# Shaping an antibody against ribosomal protein eL33

Our target is large ribosomal subunit protein eL33 from Tetrahymena thermophila: MAKTSTSPVAPTRLWVKAAFTGFRRSKHTQNSNQALLKLQNVNTKEDVAFYQGKRVVYIYKGQKKNGSNYRTIWGRIGKAHGNNGVAVARFAHNLPPQAIGSVLRVMLYPNRA

Our starting binder is an antibody Fv: VH: QVQLVQSGAEVKKPGASVKVSCKASGYTFTSYSMHWVRQAPGQGLEWMGYIYPGRGVTKYNEKFKGKATMTSDTSASTAYMELSSLRSDDTAVYYCAREDYFNEGLDYWGQGTTVTVSS VL: DIVMTQSPSTLSASVGDRVTITCKASQSVLKDLAWYQQKPGKAPKLLISDASNLESGVPSRFSGSGSGTEFTLTISSLQPDDFATYFCQQYYDESRTFGQGTKLEIK

Backbone model:
Amino acid sequence: MAKTSTSPVAPTRLWVKAAFTGFRRSKHTQNSNQALLKLQNVNTKEDVAFYQGKRVVYIYKGQKKNGSNYRTIWGRIGKAHGNNGVAVARFAHNLPPQAIGSVLRVMLYPNRA
Amino acid sequence: QVQLVQSGAEVKKPGASVKVSCKASGYTFTSYSMHWVRQAPGQGLEWMGYIYPGRGVTKYNEKFKGKATMTSDTSASTAYMELSSLRSDDTAVYYCAREDYFNEGLDYWGQGTTVTVSS
Amino acid sequence: DIVMTQSPSTLSASVGDRVTITCKASQSVLKDLAWYQQKPGKAPKLLISDASNLESGVPSRFSGSGSGTEFTLTISSLQPDDFATYFCQQYYDESRTFGQGTKLEIK
């Protein structure tokens, strides 16, 4: 496949953006460790496959006294959720509900292993 | 003490080229994107593009594709922007600015380089 | 491109005033928004990143709020050093568009 700047796999930076839209829900439960991520400029189930296994990070300011320290919660992109460029991701620690609507970073490098 | 020091003012005739330099110090040059922003006299700020020196990756604002070429010399910790085929409306102050790793804000700026294009 | 529209274009105020500057995006940029201060003849200075995160060394009288399409920069008690031009910038998409600026002048 030729490298082009028009595909979601052609990076212009070290990562791509994803919106955290909510937690995955089953018929009877919410799975708080499974987050729904809308990948920026990813619009099909097939395009989500490129991102499977890539690391994702939630970055926030967490230091009460210092005000400038950034903190992280890491996860990995899993399978597609539906057909519209949404993926399920699992995180090392549950994302706080207050993070819904935040931009997360999906790391392009290294590739998924 | 992150510091970005740009080359001096330039006066050019239409049709010429100019290459502006931005020397970085106080941080690991190859770990951060370097952006270029222009400001025409009496006008606002306009994003031109960036280079990521560690990987040699560039991204240009579509408006400046073909006008601007961004390069870097990692051994000298210096970013460059070349403007070709200068016109009078290329007269502006050109800034380099570093992108913060965590929030994408432009956290350190060079002092600016005035490029004047006149016949 | 995502268009960023600031209001007002010019604001006259006195020392001690509370002032608010707004920035509207033509489409959602979530919280990917920065505020800059620029004084005549000087480079811009980053004040706020990610809509509300105050940069190190910036006085606490500055604050930012908003998400999506509407954002505000507030100065709670204006100081003489605060008379400058203020710009917002979105970095949600690759156009990385600045607002047109708001000039804050002494009354």

Let's look at the site, a surface of strands and loops. Target R13 and K17 present positive charges to VH E104, and K17 also meets VL D32. Target I59 and Y70 form one hydrophobic patch, A19 and V103 another, while T12 and L14 lie against the antibody's CDR-H2 loop.

Binder residues always carry VH or VL, numbered sequentially along each chain; unprefixed residues are the target's. Each mutant is built on the best design so far, the template. All the structures and effects we discuss are a model's predictions, plausible but never measured.

## VH Y52D, VH F102E, VL Y91D and VL E94Q

In the starting template, VH Y52 rests on L14, and VH F102 covers I59 and Y70. The backbone of VL Y91 hydrogen-bonds to K17, and VL E94 grazes T12.

This mutant is predicted to bind far more loosely. It has no reliable pose, so we cannot read its contacts. Trading three aromatic rings for acids probably costs packing, though we cannot single one out.

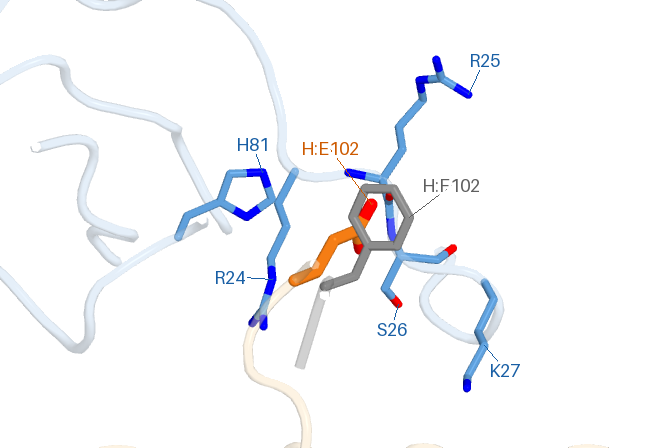
VH F102E near target R24, R25, S26, K27 and H81, template overlaid, with the old side chain gray, the new one orange and target residues blue. Throughout, dashed lines are the polar contacts of just the one model drawn; some don't hold up in repeat predictions, and the text doesn't count them.

## VH F102I

Here only VH F102 changes. Besides covering I59 and Y70, it hydrogen-bonds to R105 through its backbone.

In silico, the substitution should lower affinity. The binder's placement becomes uncertain. Isoleucine is still hydrophobic, so perhaps this patch needs the broad, flat face of a ring.

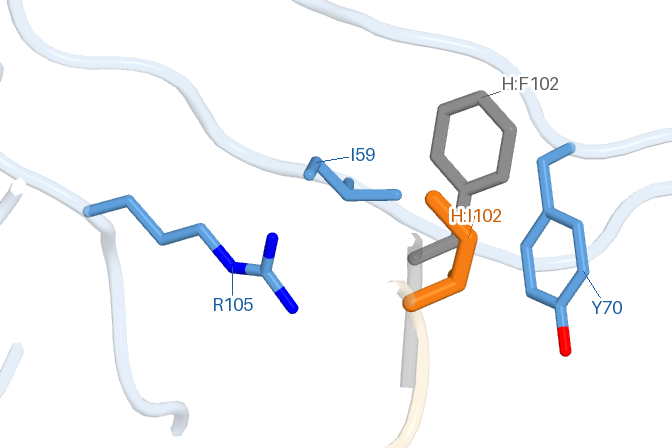
VH F102I with target I59, Y70 and R105.

## VH R55V, VL L30S, VL L54E and VL Y92E

VH R55 leans on L14, and VL L30 on A19 and V103. Backbone hydrogen bonds link VL L54 to K61, and VL Y92 to K17 and Q40.

Carrying these substitutions, the binder forms a much weaker predicted interaction than the template. No dependable pose emerges; losing nonpolar surface in several places may be responsible.

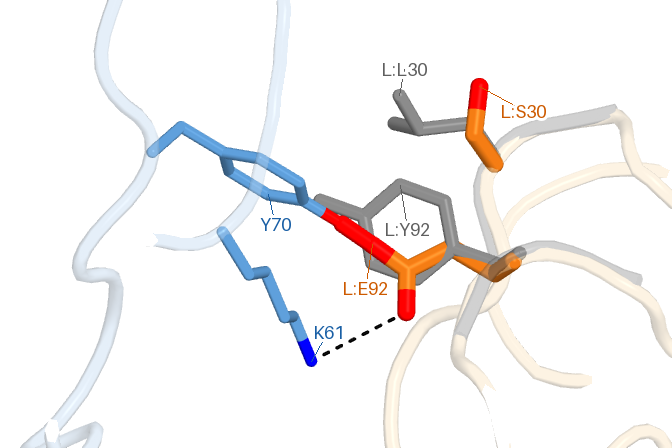
VL Y92E and VL L30S with target K61 and Y70, template overlaid.

## VH F102Y, VH N103I and VL R96Y

VH F102 sits on I59 and Y70, VH N103 hydrogen-bonds to Y70, and VL R96 holds its positive charge near that of R13.

We expect this mutant to bind more loosely. The pose shifts: VH Y102 keeps I59 and R105 but leaves Y70 for M1 and K3. VH I103 lies against Y70, and VL Y96 has no steady partner. Despite new hydrogen bonds near the target's N-terminus, VH R55 loses L14 and VH E104 loses W15, which may outweigh the gains.

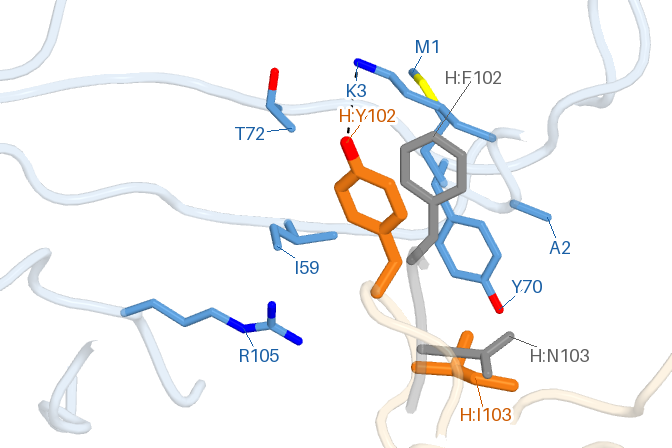
VH F102Y and VH N103I with target M1, K3, I59, Y70 and R105.

## VH F102Y, VH N103I and VL R96F

The same residues change, those facing I59, Y70 and R13, but VL R96 now becomes phenylalanine.

By computation, this combination should reduce affinity. The pose is too uncertain for contacts to tell us why.

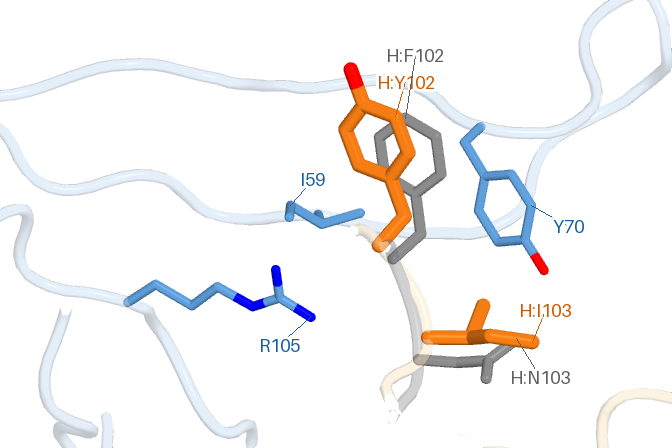
VH F102Y and VH N103I with target I59, Y70 and R105.

## VH F102Q

Now the ring covering I59 and Y70 gives way to a flexible amide.

With glutamine here, the modelled interaction is far weaker than the template's. The binder finds no convincing placement. Presumably a polar side chain is a poor cover for this hydrophobic patch.

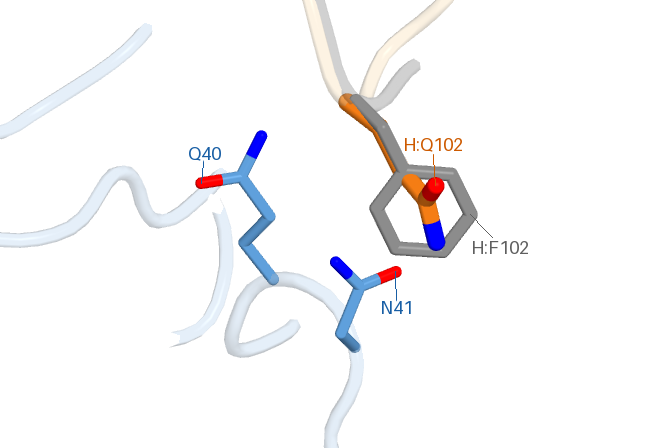
VH F102Q with target Q40 and N41, template overlaid.

## VH F102D, VH E104F, VL S49I and VL Y92R

VH F102 covers I59 and Y70, while VH E104 forms salt bridges with R13 and K17 and rests on W15. Framework residue VL S49 brushes Y70, and the VL Y92 backbone bonds to K17 and Q40.

The prediction is much looser binding, with no trustworthy pose. Plausibly, removing an acid and adding arginine beside positive target residues compounds the loss of the rings.

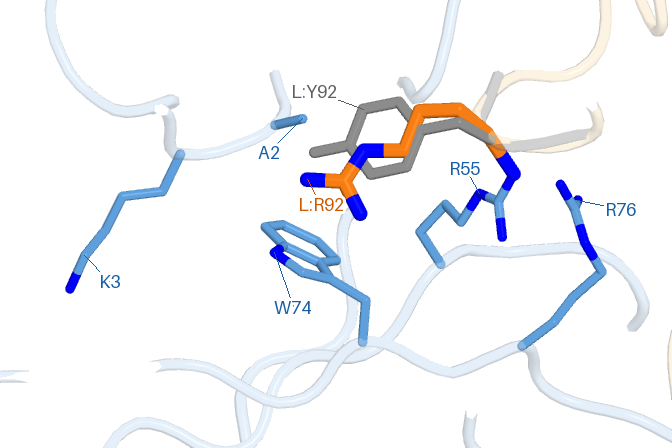
VL Y92R with target A2, K3, R55, W74 and R76, template overlaid.

## VH F102Y

This substitution adds just a hydroxyl to the ring lying on I59 and Y70.

In silico, it should raise affinity. VH Y102 keeps both packing partners, although the backbone bond to R105 is absent from this model. Elsewhere, VH E99 gains a salt bridge with R13, and VL Y92 settles against Q40. The hydroxyl has no evident partner, so the benefit may come from a subtle reseating. This mutant becomes our template.

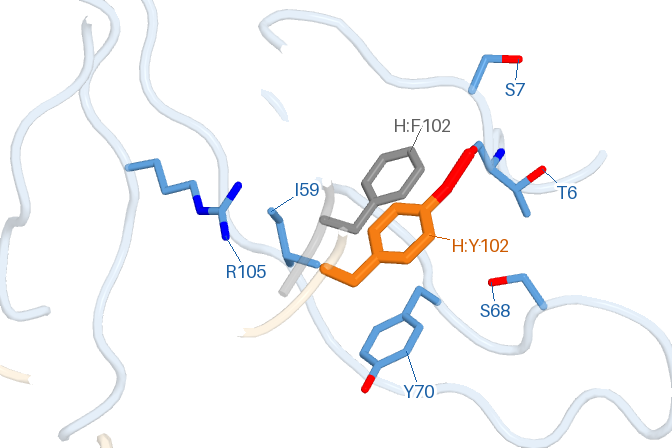
VH F102Y with target T6, S7, I59, S68, Y70 and R105.

## VH S33A, VH V57D, VH N103I and VL Y92W

In the new template, VH S33 hydrogen-bonds to R13 and VH N103 to Y70, while VH V57 has no stable contact. VL Y92 touches Q40 and V103 and bonds through its backbone to K17 and Q40.

Carrying all four, the binder forms an interaction predicted to roughly match the template's. VH D57 meets T12, VH I103 meets Y70, and VL W92 exchanges its bond to K17 for packing. New hydrogen bonds reach T12, but R13 loses its contacts with VH positions 33, 50 and 99. Gains and losses seem to cancel, and we keep the template.

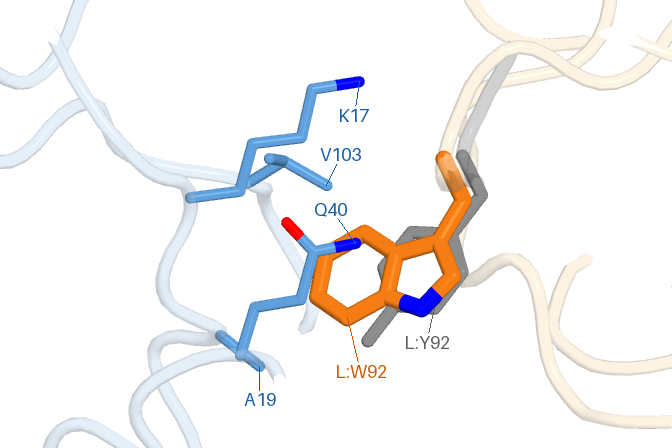
VL Y92W with target K17, A19, Q40 and V103.

## VH R55N, VH N103F and VH E104G

VH R55 now only skims T12 and L14. VH N103 bonds to Y70, and VH E104 engages R13, K17 and W15.

This mutant is expected to bind far more loosely, and its pose is unresolved. Glycine can supply neither salt bridges nor much packing, making it a natural suspect, but the substitution is not tested alone.

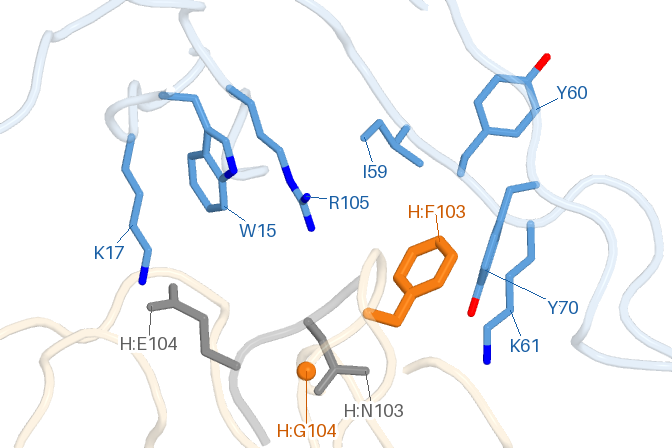
VH N103F and VH E104G with target W15, K17, I59, Y70 and R105.

## VH Y52V

VH Y52 touches L14 in the starting design but has no consistent partner in this template.

Computationally, valine should leave affinity about the same. It makes no steady contact either. VH Y50 and VH E99 let go of R13, while hydrogen bonds to T12 and N111 appear, possibly compensating. The template stays.

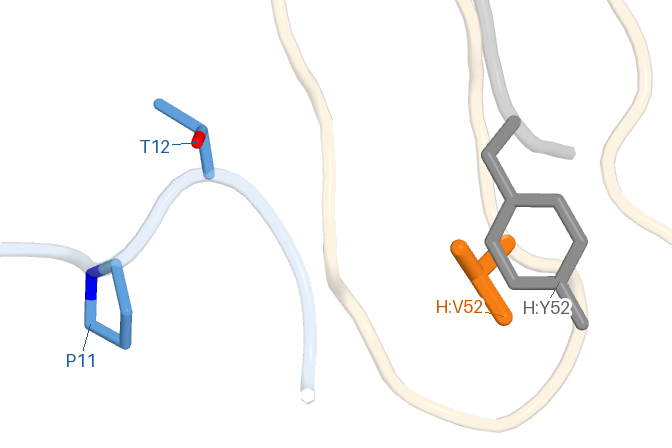
VH Y52V with target P11 and T12.

## VH V57D, VL L30Y and VL R96Y

VH V57 lacks a regular partner, VL L30 covers A19 and V103, and VL R96 still sits near the like-charged R13.

With these substitutions, the predicted interaction is stronger than the template's. VH D57 rests on T12, VL Y30 covers A19 and V103, and VL Y96 lightly touches R13. Neighbouring the new ring in CDR-L1, VL K31 gains hydrogen bonds to the backbone of Q98, I100 and G101. Relief of charge repulsion and a better seated loop could both contribute. We carry all three forward, without knowing their individual shares.

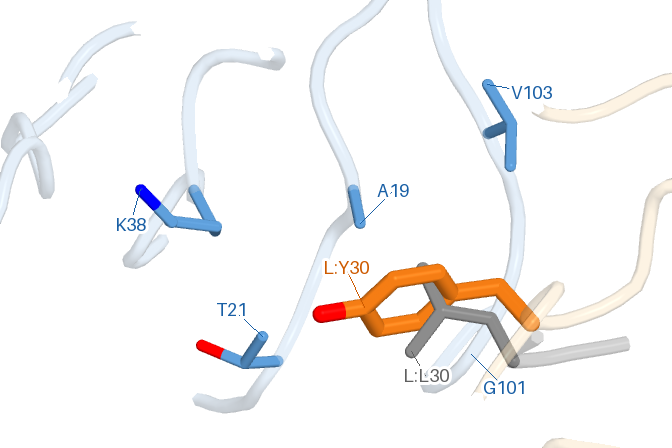
VL L30Y with target A19, T21, K38, G101 and V103.

## VH S33A, VH M34I and VH N103I

In this template, neither VH S33 nor VH M34 steadily touches the target, while VH N103 hydrogen-bonds to Y70.

The mutant is predicted to bind much like the template, which we retain. VH A33 and VH I34 stay out of contact, and VH I103 only brushes Y70 and R105. VH D100 picks up a bond to Y70, among other gains, but VH Y101 loses R105, VH Y102 loses I59 and VL L54 loses K61. It looks like an even trade.

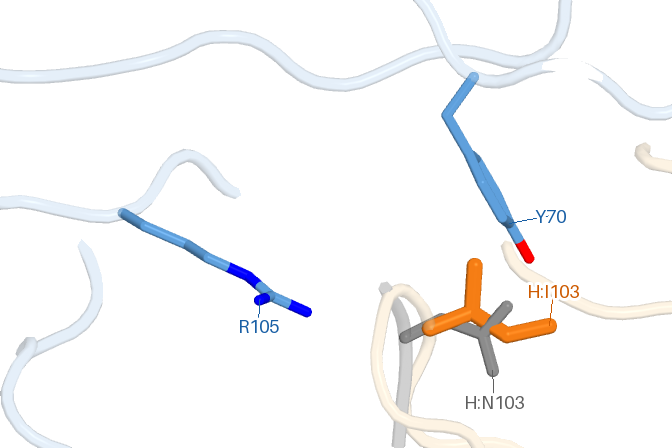
VH N103I with target Y70 and R105.

## VH Y102M

VH Y102 lies across I59 and Y70, and in this template its backbone bonds to R105.

In silico, methionine should lower affinity sharply. No clear pose remains. Together with the isoleucine result, this suggests that hydrophobicity alone is insufficient and that a rigid aromatic face matters.

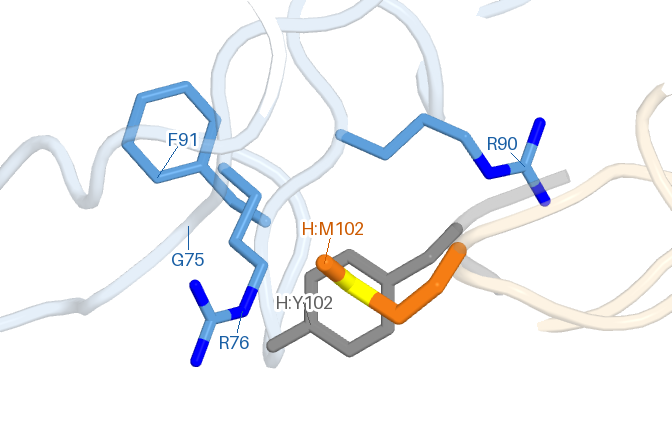
VH Y102M with target G75, R76, R90 and F91, template overlaid.

## VH M34I, VH P53I and VH N103I

VH M34 and VH P53 have no lasting target contacts; VH N103 has its bond to Y70.

Carrying these isoleucines, the binder forms a weaker modelled interaction. Of the three, only VH I103 contacts the target, at Y70. Contacts appear at A10 and W15, but VH Y102 loses Y70, VH E104 loses its salt bridge to R13, and VL L54 loses K61. Removing the proline may alter CDR-H2 and disturb the fit indirectly.

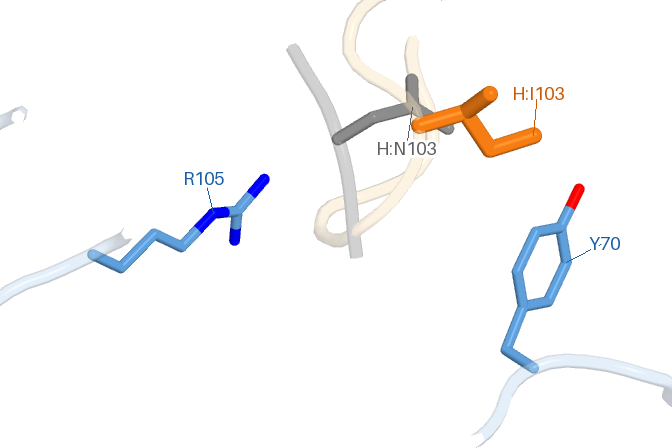
VH N103I beside target Y70 and R105.

## VH S33A, VH M34I, VH N103I and VL S95P

Among these four residues, only VH N103 holds the target steadily, through Y70.

This mutant is predicted to bind more tightly, and it becomes the template. VH I103 presses against Y70, and VH Y52 now packs and hydrogen-bonds with R13. The other substituted residues still lack steady contacts.

Notice that the same VH trio alone makes little difference, so VL S95P tips the balance in this background. Proline restricts the backbone and may hold CDR-L3 in a favorable shape.

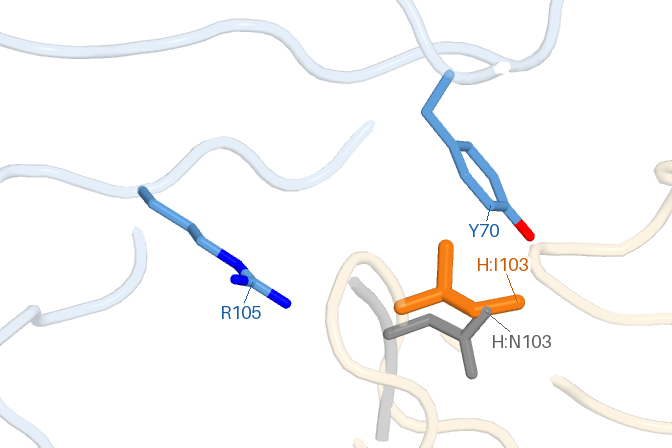
VH N103I with target residues Y70 and R105.

## VH E99F, VL Y30L and VL Y92F

VH E99 forms a salt bridge with R13, VL Y30 covers A19 and V103, and VL Y92 lies against K17, Q40 and V103.

By computation, these substitutions should greatly reduce affinity. The pose is unreliable. Replacing an acid beside R13 with a bulky ring is a plausible cause, though either VL change may contribute.

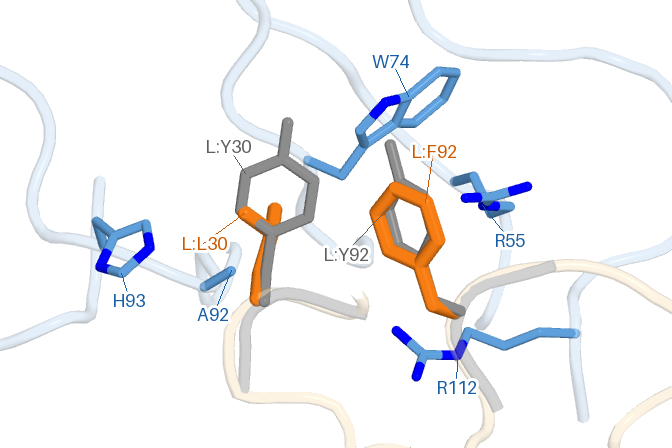
VL Y30L and VL Y92F with target R55, W74, A92, H93 and R112, template overlaid.

## VH R55V

In the current template, VH R55 hydrogen-bonds to the backbone of T12.

With valine, the predicted interaction about matches the template's. VH V55 has no steady partner, and neighbouring residues lose some packing on T12 and R13. Those particular contacts apparently contribute little, and the template stays.

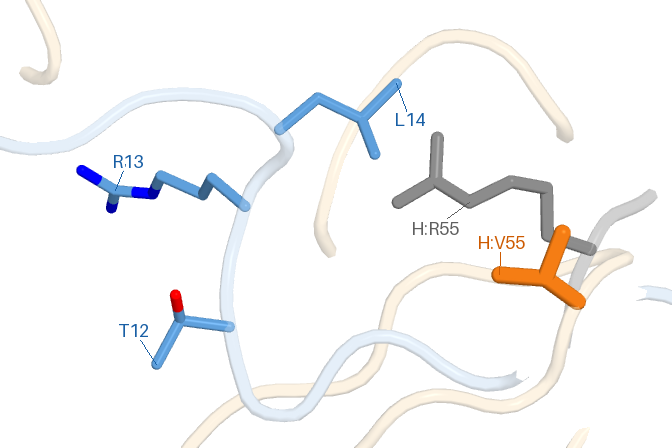
VH R55V with target T12, R13 and L14.

## What eL33 wants from a binder

Our best design carries VH S33A, VH M34I, VH V57D, VH F102Y, VH N103I, VL L30Y, VL S95P and VL R96Y, and is predicted to bind far better than the start.

Here is its sequence: VH: QVQLVQSGAEVKKPGASVKVSCKASGYTFTSYAIHWVRQAPGQGLEWMGYIYPGRGDTKYNEKFKGKATMTSDTSASTAYMELSSLRSDDTAVYYCAREDYYIEGLDYWGQGTTVTVSS VL: DIVMTQSPSTLSASVGDRVTITCKASQSVYKDLAWYQQKPGKAPKLLISDASNLESGVPSRFSGSGSGTEFTLTISSLQPDDFATYFCQQYYDEPYTFGQGTKLEIK

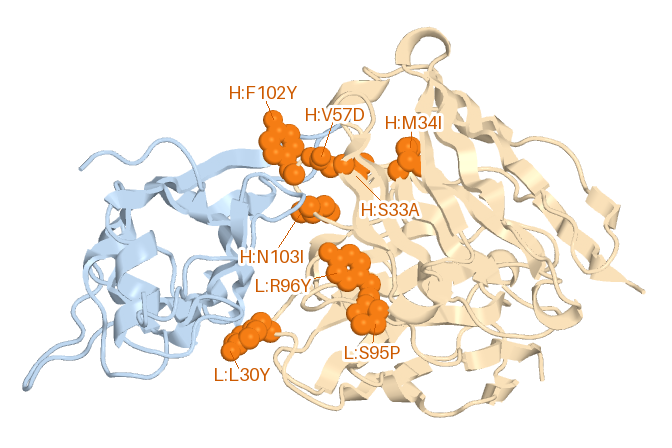
The whole final complex, with the target pale blue, the binder pale orange and side chains that differ from the start as orange spheres.

Most clearly, the predictions favor an aromatic ring at VH 102 over I59 and Y70, with tyrosine ahead of phenylalanine. Isoleucine, methionine and glutamine all fall short there. Next door, VH 103 can meet Y70 with either asparagine or isoleucine, depending on context.

Around R13 and K17, the favored design keeps acids at VH 99, VH 104 and VL 32, with a neutral tyrosine at VL 96 hydrogen-bonding to R13. Tyrosines at VL 30 and VL 92 cover the surface around A19, V103 and Q40, while VL K31 grips the target's backbone. The binder's own backbone bonds to K17, Q40, K61 and R105. Support for these features comes from contacts and grouped substitutions, so it is less direct.

The predictions also favor proline at VL 95, and tolerate valine at VH 52 or VH 55 in the templates tested. They disfavor combinations that remove the CDR-H3 acids or replace interface rings with charged side chains. And context matters: VH F102Y, VH N103I and VL R96Y together weaken the starting design's predicted binding, yet all three belong to our best design.